Mutating a minibinder against a PspA-associated domain-containing protein

The target was a PspA-associated domain-containing protein.

Target sequence: MIVRILGEGQFNLPGAAIDDLNDIDNRMVDAVEAEDEKRLQSLLQEMVKLVMEKGSPLPLDELVESDLILPETDLTLEEAEHVFIGDGLLPG

Starting minibinder: PPYRNYYPNYTEEDIEEILEQIGDQPKLVAIIRDMANGGDATIDEAIEALKEAAKKSEKVASNEQKVLLLIEYLAAQQ

Backbone model:
């Protein structure tokens, strides 16, 4: 799974890490529903760390399509509410 | 469930600023403008044009990831 982190580049995330990613995404949905912007931003920082620790960075000259693009960690609730109406960042 | 991506909030001015940085590659610019206007250009066509333009232009090579992100954004709007 190719994940882009804005400002950091693209990472190839192994399938074994997807369950951990989904757990963080579900908690991000809960934070948006609770209108907790600081928790949303903290969880997004956790997601970025997970991808960078478990993923393998792609070279910057390798031009491939991303499967997922993570928002910047200063994401506001207003921005998130336009996206998190129901399902979060990930399919399924 | 729908797959969602987060992108910068691109205005028309933001797109034009990026296109100015790669303005020495008119074929790449034309493909990106076609995508922005709801045309038939695909993400694969745009990525291939980006790869070719980066071989010919140091300006494009220096901005590859910025241009790729714009391409991904425009493809997601289709």
């Amino acid at each position: 799974m190719i994940v882009r982190i804005l400002g950091e580049g693209q990472f190839n995330l192994p399938g074994a890490a997807i369950d951990d990613l989904n757990d963080i995404d579900n908690r991000m949905v809960d934070a948006v529903e609770a209108e907790d912007e600081k928790r949303l931003q903290s969880l997004l920082q956790e997601m970025v760390k997970l991808v960078m620790e478990k993923g393998s960075p792609l070279p910057l000259d390798e031009l491939v399509e991303s499967d997922l693009i993570l928002p910047e960690t200063d994401l506001t609730l207003e921005e998130a509410e336009h996206v998190f109406i129901g399902d979060g960042l990930l399919p399924g | 469930p729908p797959y969602r991506n987060y992108y910068p909030n691109y205005t028309e001015e933001d797109i034009e600023e990026i296109l100015e940085q790669i303005g020495d590659q008119p074929k790449l610019v034309a493909i990106i403008r076609d995508m922005a206007n709801g045309g038939d250009a695909t993400i694969d066509e745009a990525i291939e044009a980006l790869k070719e333009a980066a071989k010919k232009s140091e300006k494009v090579a220096s901005n590859e990831q910025k241009v790729l992100l714009l391409i991904e954004y425009l493809a997601a709007q289709q």

Nothing was measured at the bench; all structures and effects here came from a structure prediction model.

The first candidate, Y7N+L69V, was predicted to weaken binding relative to the starting design, which remained the incumbent. Binder loop residue Y7 had rested against target I69, and binder L69, in helix 4, against target L6. Both replacements were smaller and may have covered those hydrophobic side chains less well, but the candidate could not be placed reliably on the target.

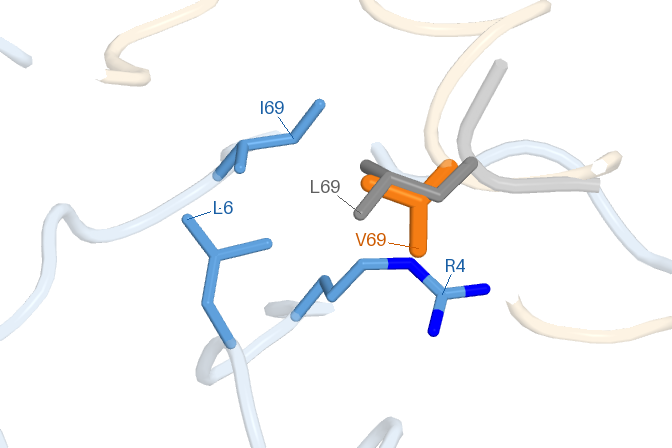
L69V near target R4, L6 and I69, with the old side chain gray, the new one orange and target residues blue. Only one of the repeated predictions is pictured each time, with dashes for its possible hydrogen bonds; a bond that most other predictions lack is treated as absent in the text.

Y7F left predicted binding about the same and was not kept. Phenylalanine lay against target I69 just as tyrosine had, suggesting that the hydroxyl contributed little.

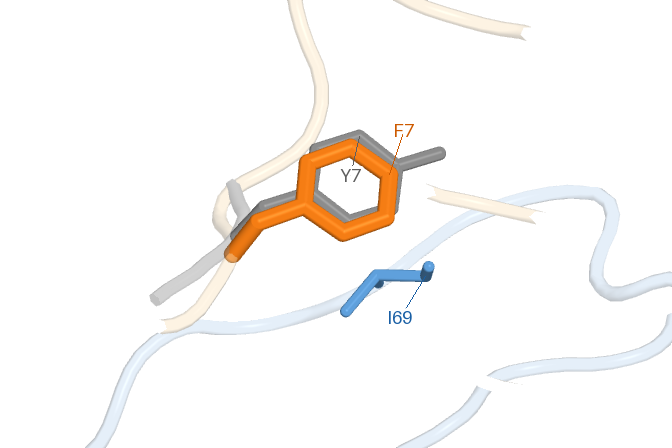
Y7F beside target I69.

E64R+E72R was predicted to destabilize the complex severely. In binder helix 4, E64 had touched target L63, while E72 had formed a salt bridge with target R4 and hydrogen bonds to the backbone and side chain of target S66. No dependable binding mode emerged. Facing an arginine with another positive charge was a plausible cause, though the two mutations were not separated.

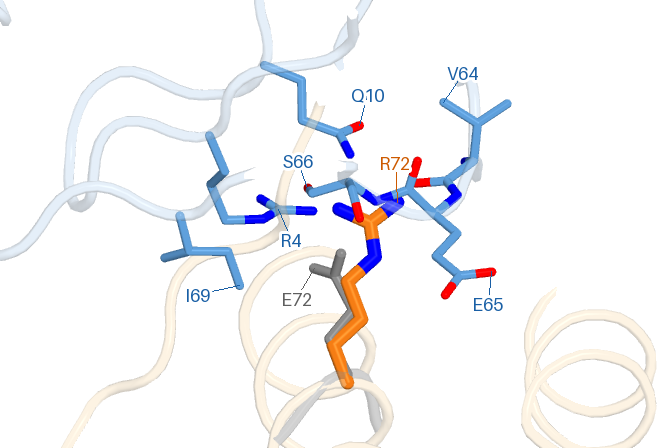
E72R overlaid on the incumbent's pose, near target R4, S66 and I69.

With Y3M+Q65H, binding was predicted to weaken. Binder loop residue Y3 had nestled against target L68, L90 and P91, and Q65 in binder helix 4 had hydrogen-bonded to target R4 and the backbone of target L60. The new arrangement was uncertain. Methionine's lack of a ring or histidine's different hydrogen-bonding geometry could each have mattered.

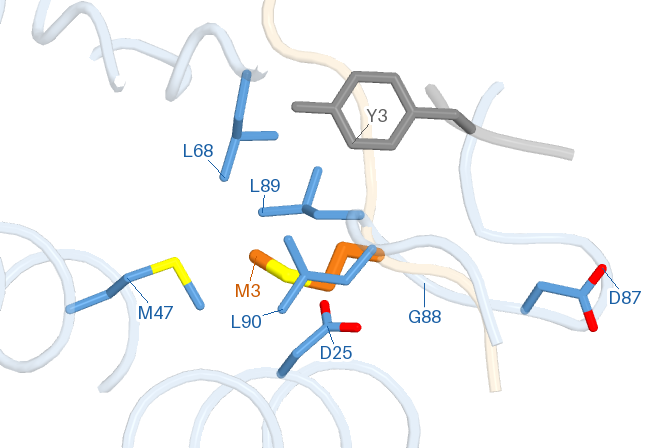
Y3M overlaid on the incumbent's pose, near target D25, L68 and L90.

N5Y+L68W was predicted to weaken binding sharply. Binder loop residue N5 had lain along target L68 and I69, hydrogen-bonding to the latter's backbone, while the binder's own L68, in helix 4, had met target L63. Large aromatics might have crowded either site, but there was no trustworthy geometry to show which.

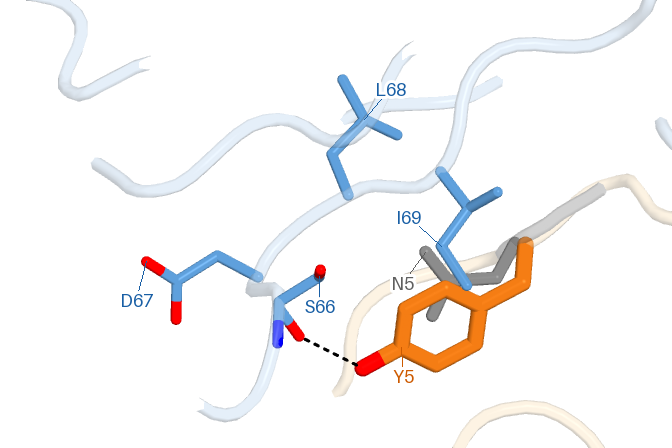
N5Y alongside target S66, D67, L68 and I69.

Y6W made no appreciable difference to predicted stability, so the incumbent stayed. In the binder loop, tyrosine had contacted target P71, L75, V83 and F84. Tryptophan exchanged F84 for target L70 and E79, and its backbone hydrogen-bonded to that of target I69. Added contacts did not translate into a better prediction.

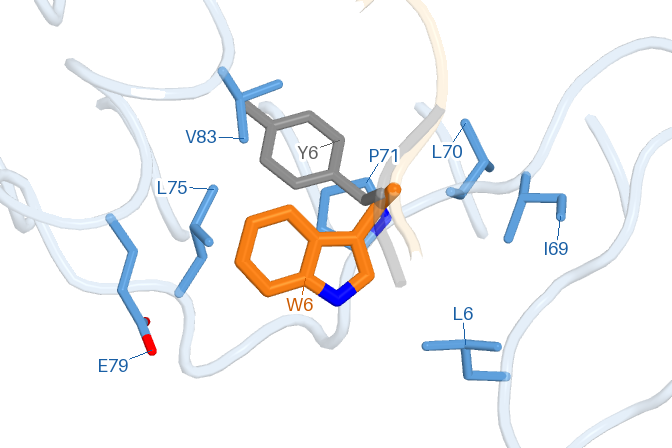
Y6W among target I69, L70, P71, L75, E79 and V83.

Predicted binding was essentially unchanged by L69E, which was also set aside. The glutamate preserved leucine's contact with target L6 and added a salt bridge to target R4 and a hydrogen bond to the backbone of target G7. Elsewhere, binder L68 reached target R4, and binder Y3 lost target P91. The cost of partly burying a charge may have offset the new polar bonds.

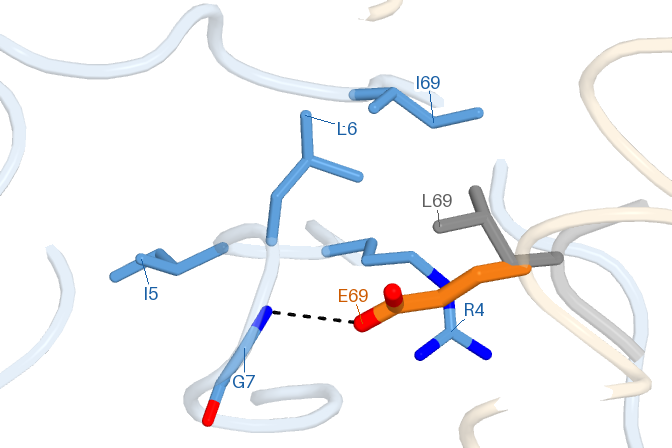
L69E near target R4, L6 and G7.

L68W alone was predicted to destabilize the complex greatly. Binder L68 had sat against target L63, and with tryptophan there the binder had no well-defined placement, probably because the indole was too bulky. This mutation was enough to account for the N5Y+L68W result, leaving the effect of N5Y unknown.

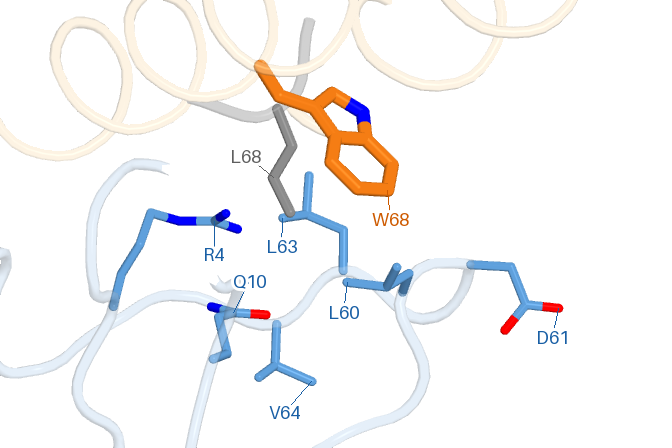
L68W near target R4, L60 and L63.

Y7F+E72A was predicted to weaken binding drastically, and its contacts could not be assigned. Since Y7F alone had been neutral, E72A was the likely cause. Alanine could supply neither the salt bridge to target R4 nor the side-chain hydrogen bonds to target S66, so losing the carboxylate appeared costly even without a charge reversal.

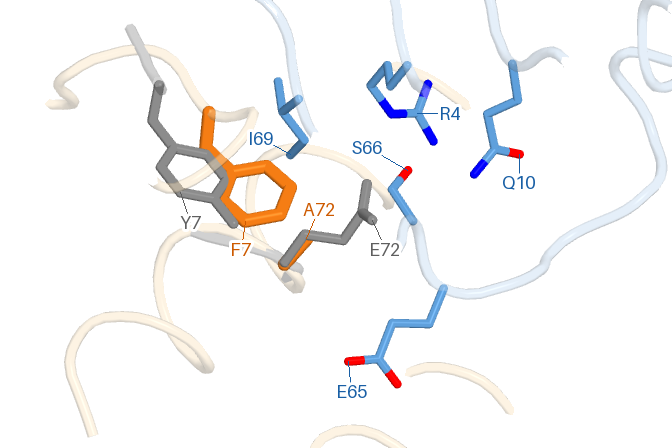
Y7F+E72A overlaid on the incumbent's pose, near target R4, S66 and I69.

R4M, in the binder's loop, was predicted neither to stabilize nor to destabilize the complex noticeably, and was not adopted. The arginine had only grazed target L68, V83 and L89, whereas methionine settled against target L89. Apparently little was at stake in that exchange.

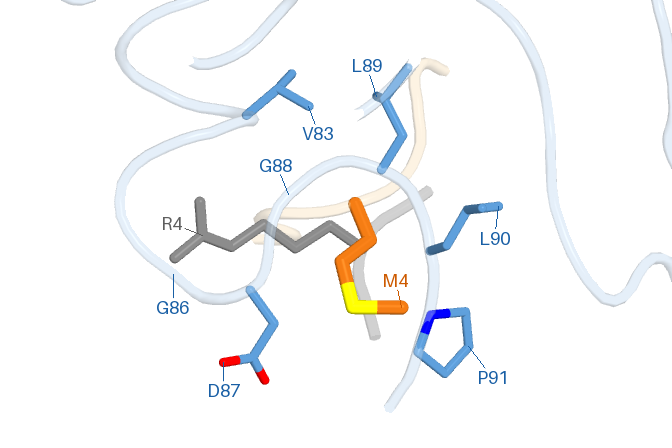
Binder mutation R4M near target V83, D87 and L89.

For Y3F+L68F, the prediction was a destabilized complex, with the binder's position left in doubt. One mutation removed the hydroxyl from the ring that had touched target L68, L90 and P91. The other put an aromatic where leucine had met target L63. Crowding there would have been consistent with L68W, but a contribution from Y3F could not be excluded.

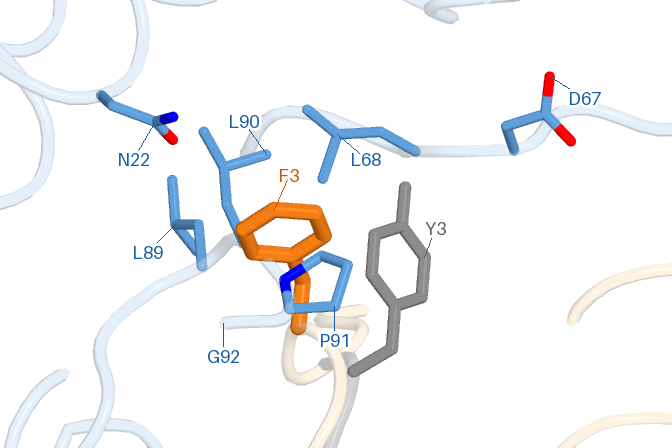
Y3F overlaid on the incumbent's pose, near target N22, L68, L90 and P91.

E72F was predicted to weaken binding severely and gave no credible docked structure. Binder E72 had leaned on target S66 and I69 as well as bonding to target R4 and S66. Phenylalanine offered surface for packing but no polar group, which supported the idea that this site depended on the carboxylate.

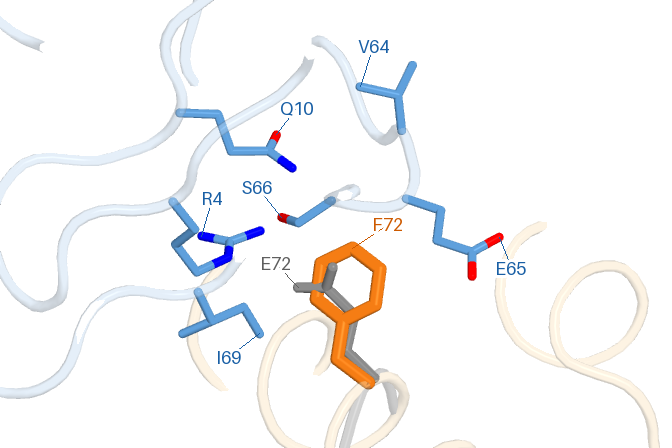
E72F overlaid on the incumbent's pose, near target R4, S66 and I69.

Y6V was predicted to strengthen binding, and this candidate became the incumbent. Valine retained tyrosine's contacts with target P71 and V83 while giving up L75 and F84, so the contacts alone did not explain the gain. A compact, beta-branched residue may have favored an extended loop conformation beside the target more than tyrosine or tryptophan did.

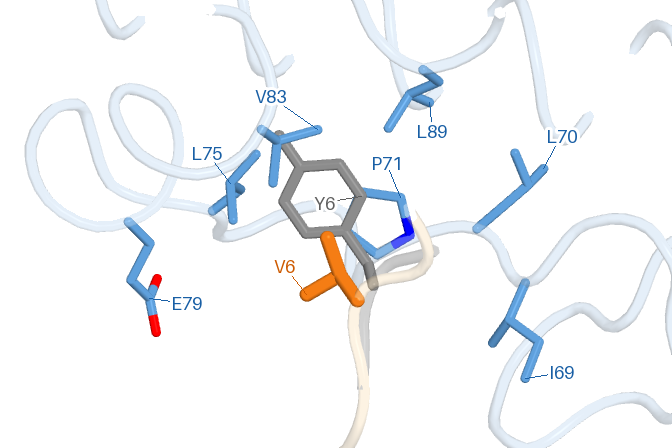
Y6V near target I69, P71 and V83.

On the Y6V background, I43E+L69I was predicted to destabilize the complex greatly. I43, in binder helix 3, had contacted target E65, and binder L69 had lain against target R4 and L6. The candidate's pose was unresolved. The new glutamate may have repelled target E65, especially with binder D44 nearby, or isoleucine's branching may have fitted poorly in helix 4.

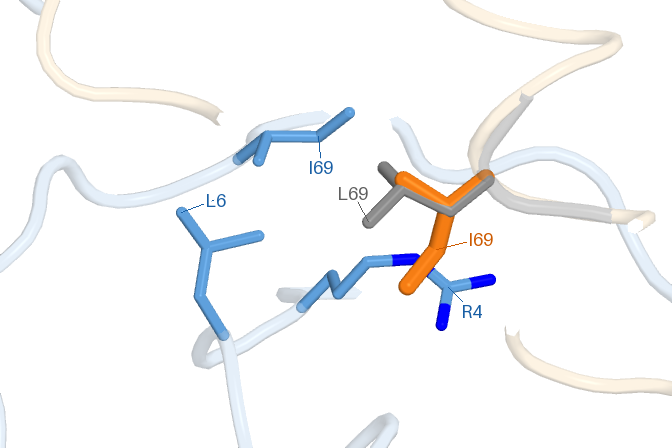
L69I overlaid on the incumbent's pose, near target R4, L6 and I69.

Y7R+L69F was predicted to weaken binding by a wide margin, again without a reliable pose. It replaced the ring on target I69 with a charged chain and enlarged the side chain facing target R4 and L6. Either could have disturbed packing across these neighboring sites.

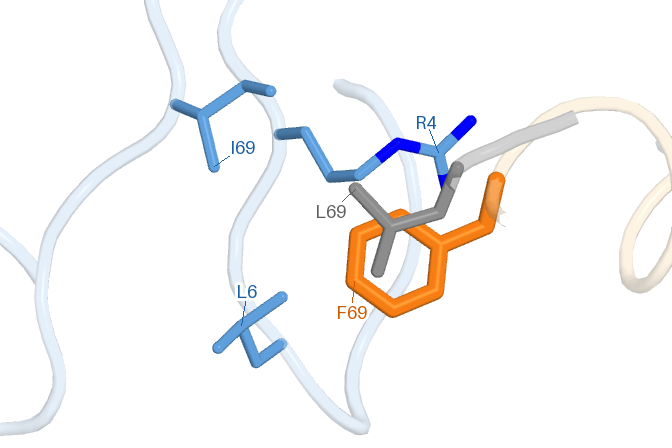
L69F beside target R4, L6 and I69.

I47V, in binder helix 3, was predicted to destabilize the complex sharply. In the incumbent, isoleucine had only brushed target L63 and E65, and the valine candidate could not be positioned with any certainty. Such light contacts did not explain so large an effect from a slightly shorter side chain.

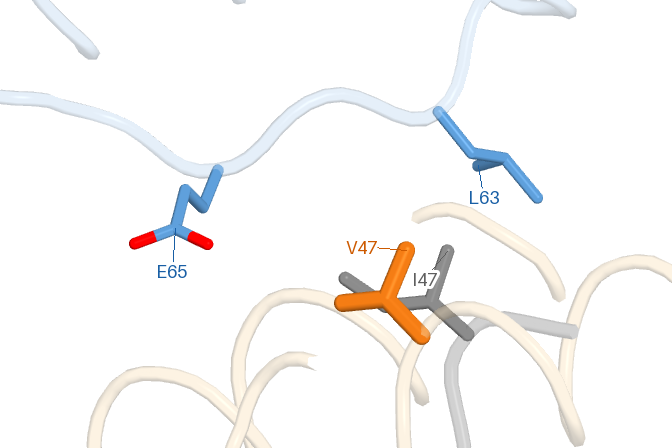
I47V beside target L63 and E65.

P2N+A54R was predicted to strengthen binding greatly, and both mutations joined Y6V in the incumbent. Neither original residue had made steady contact. R54, in binder helix 3, hydrogen-bonded to the backbone of target D61 and lay against target L63, a combination suited to arginine's long stem and polar tip. Binder N2 only skimmed target D25, L90, P91 and G92, but its neighbor Y3 left target D67 and L90 for L21 and D25 and hydrogen-bonded to target N22. Binder Q65 stopped packing against target L60. The gain could have come from the arginine, the shifted loop or both.

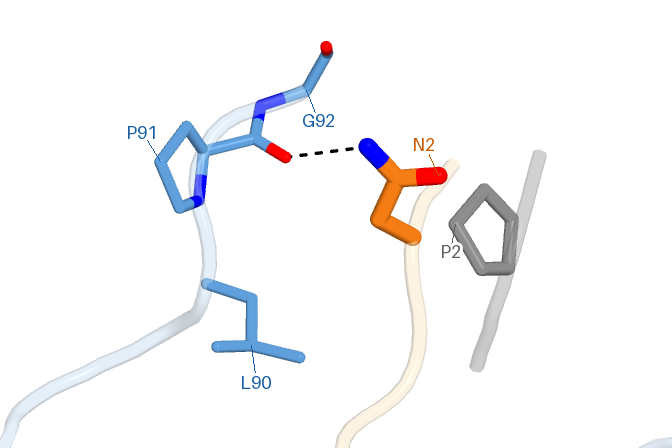
P2N near target L90, P91 and G92, with the earlier binder overlaid on this candidate's pose.

The best design overall carried P2N+Y6V+A54R and was predicted to bind far more strongly than the starting design, with a confidently modelled interface.

Final minibinder: PNYRNVYPNYTEEDIEEILEQIGDQPKLVAIIRDMANGGDATIDEAIEALKEARKKSEKVASNEQKVLLLIEYLAAQQ

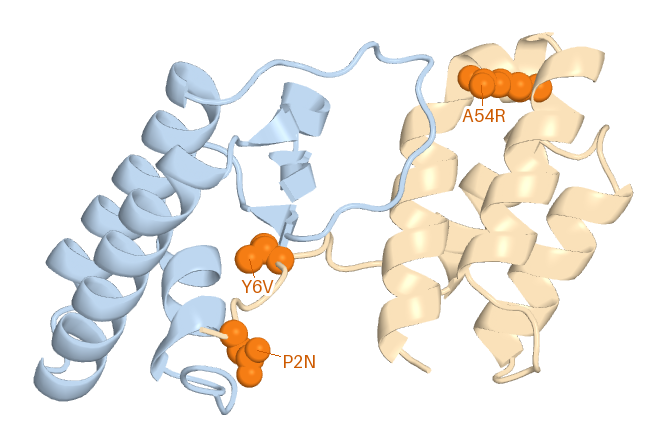
The whole final complex, with the target pale blue, the binder pale orange and the side chains of P2N, Y6V and A54R as orange spheres.

Taken together, the predictions most clearly favored glutamate at binder position 72, engaging target R4 and S66, with binder Q65 also hydrogen-bonding to that arginine. They favored surrounding target L63 with binder L50, K51, R54, E64 and L68, and retaining isoleucine at binder positions 43 and 47 beside target E65. Binder position 69 accepted leucine or glutamate. In the binder's loop, the favored arrangement had Y3 near target L21 and N22, N5 bonded to the backbone of target I69, tyrosine or phenylalanine at position 7, and a compact valine at position 6 against target P71 and V83. Binder N2 and R54 were supported only as a pair.

The predictions argued against removing the binder's carboxylate at 72, putting tryptophan at 68 or shortening I47 to valine. On weaker evidence from paired mutations, they also disfavored phenylalanine at binder position 68, an acid at 43 and a polar, non-aromatic side chain at 7.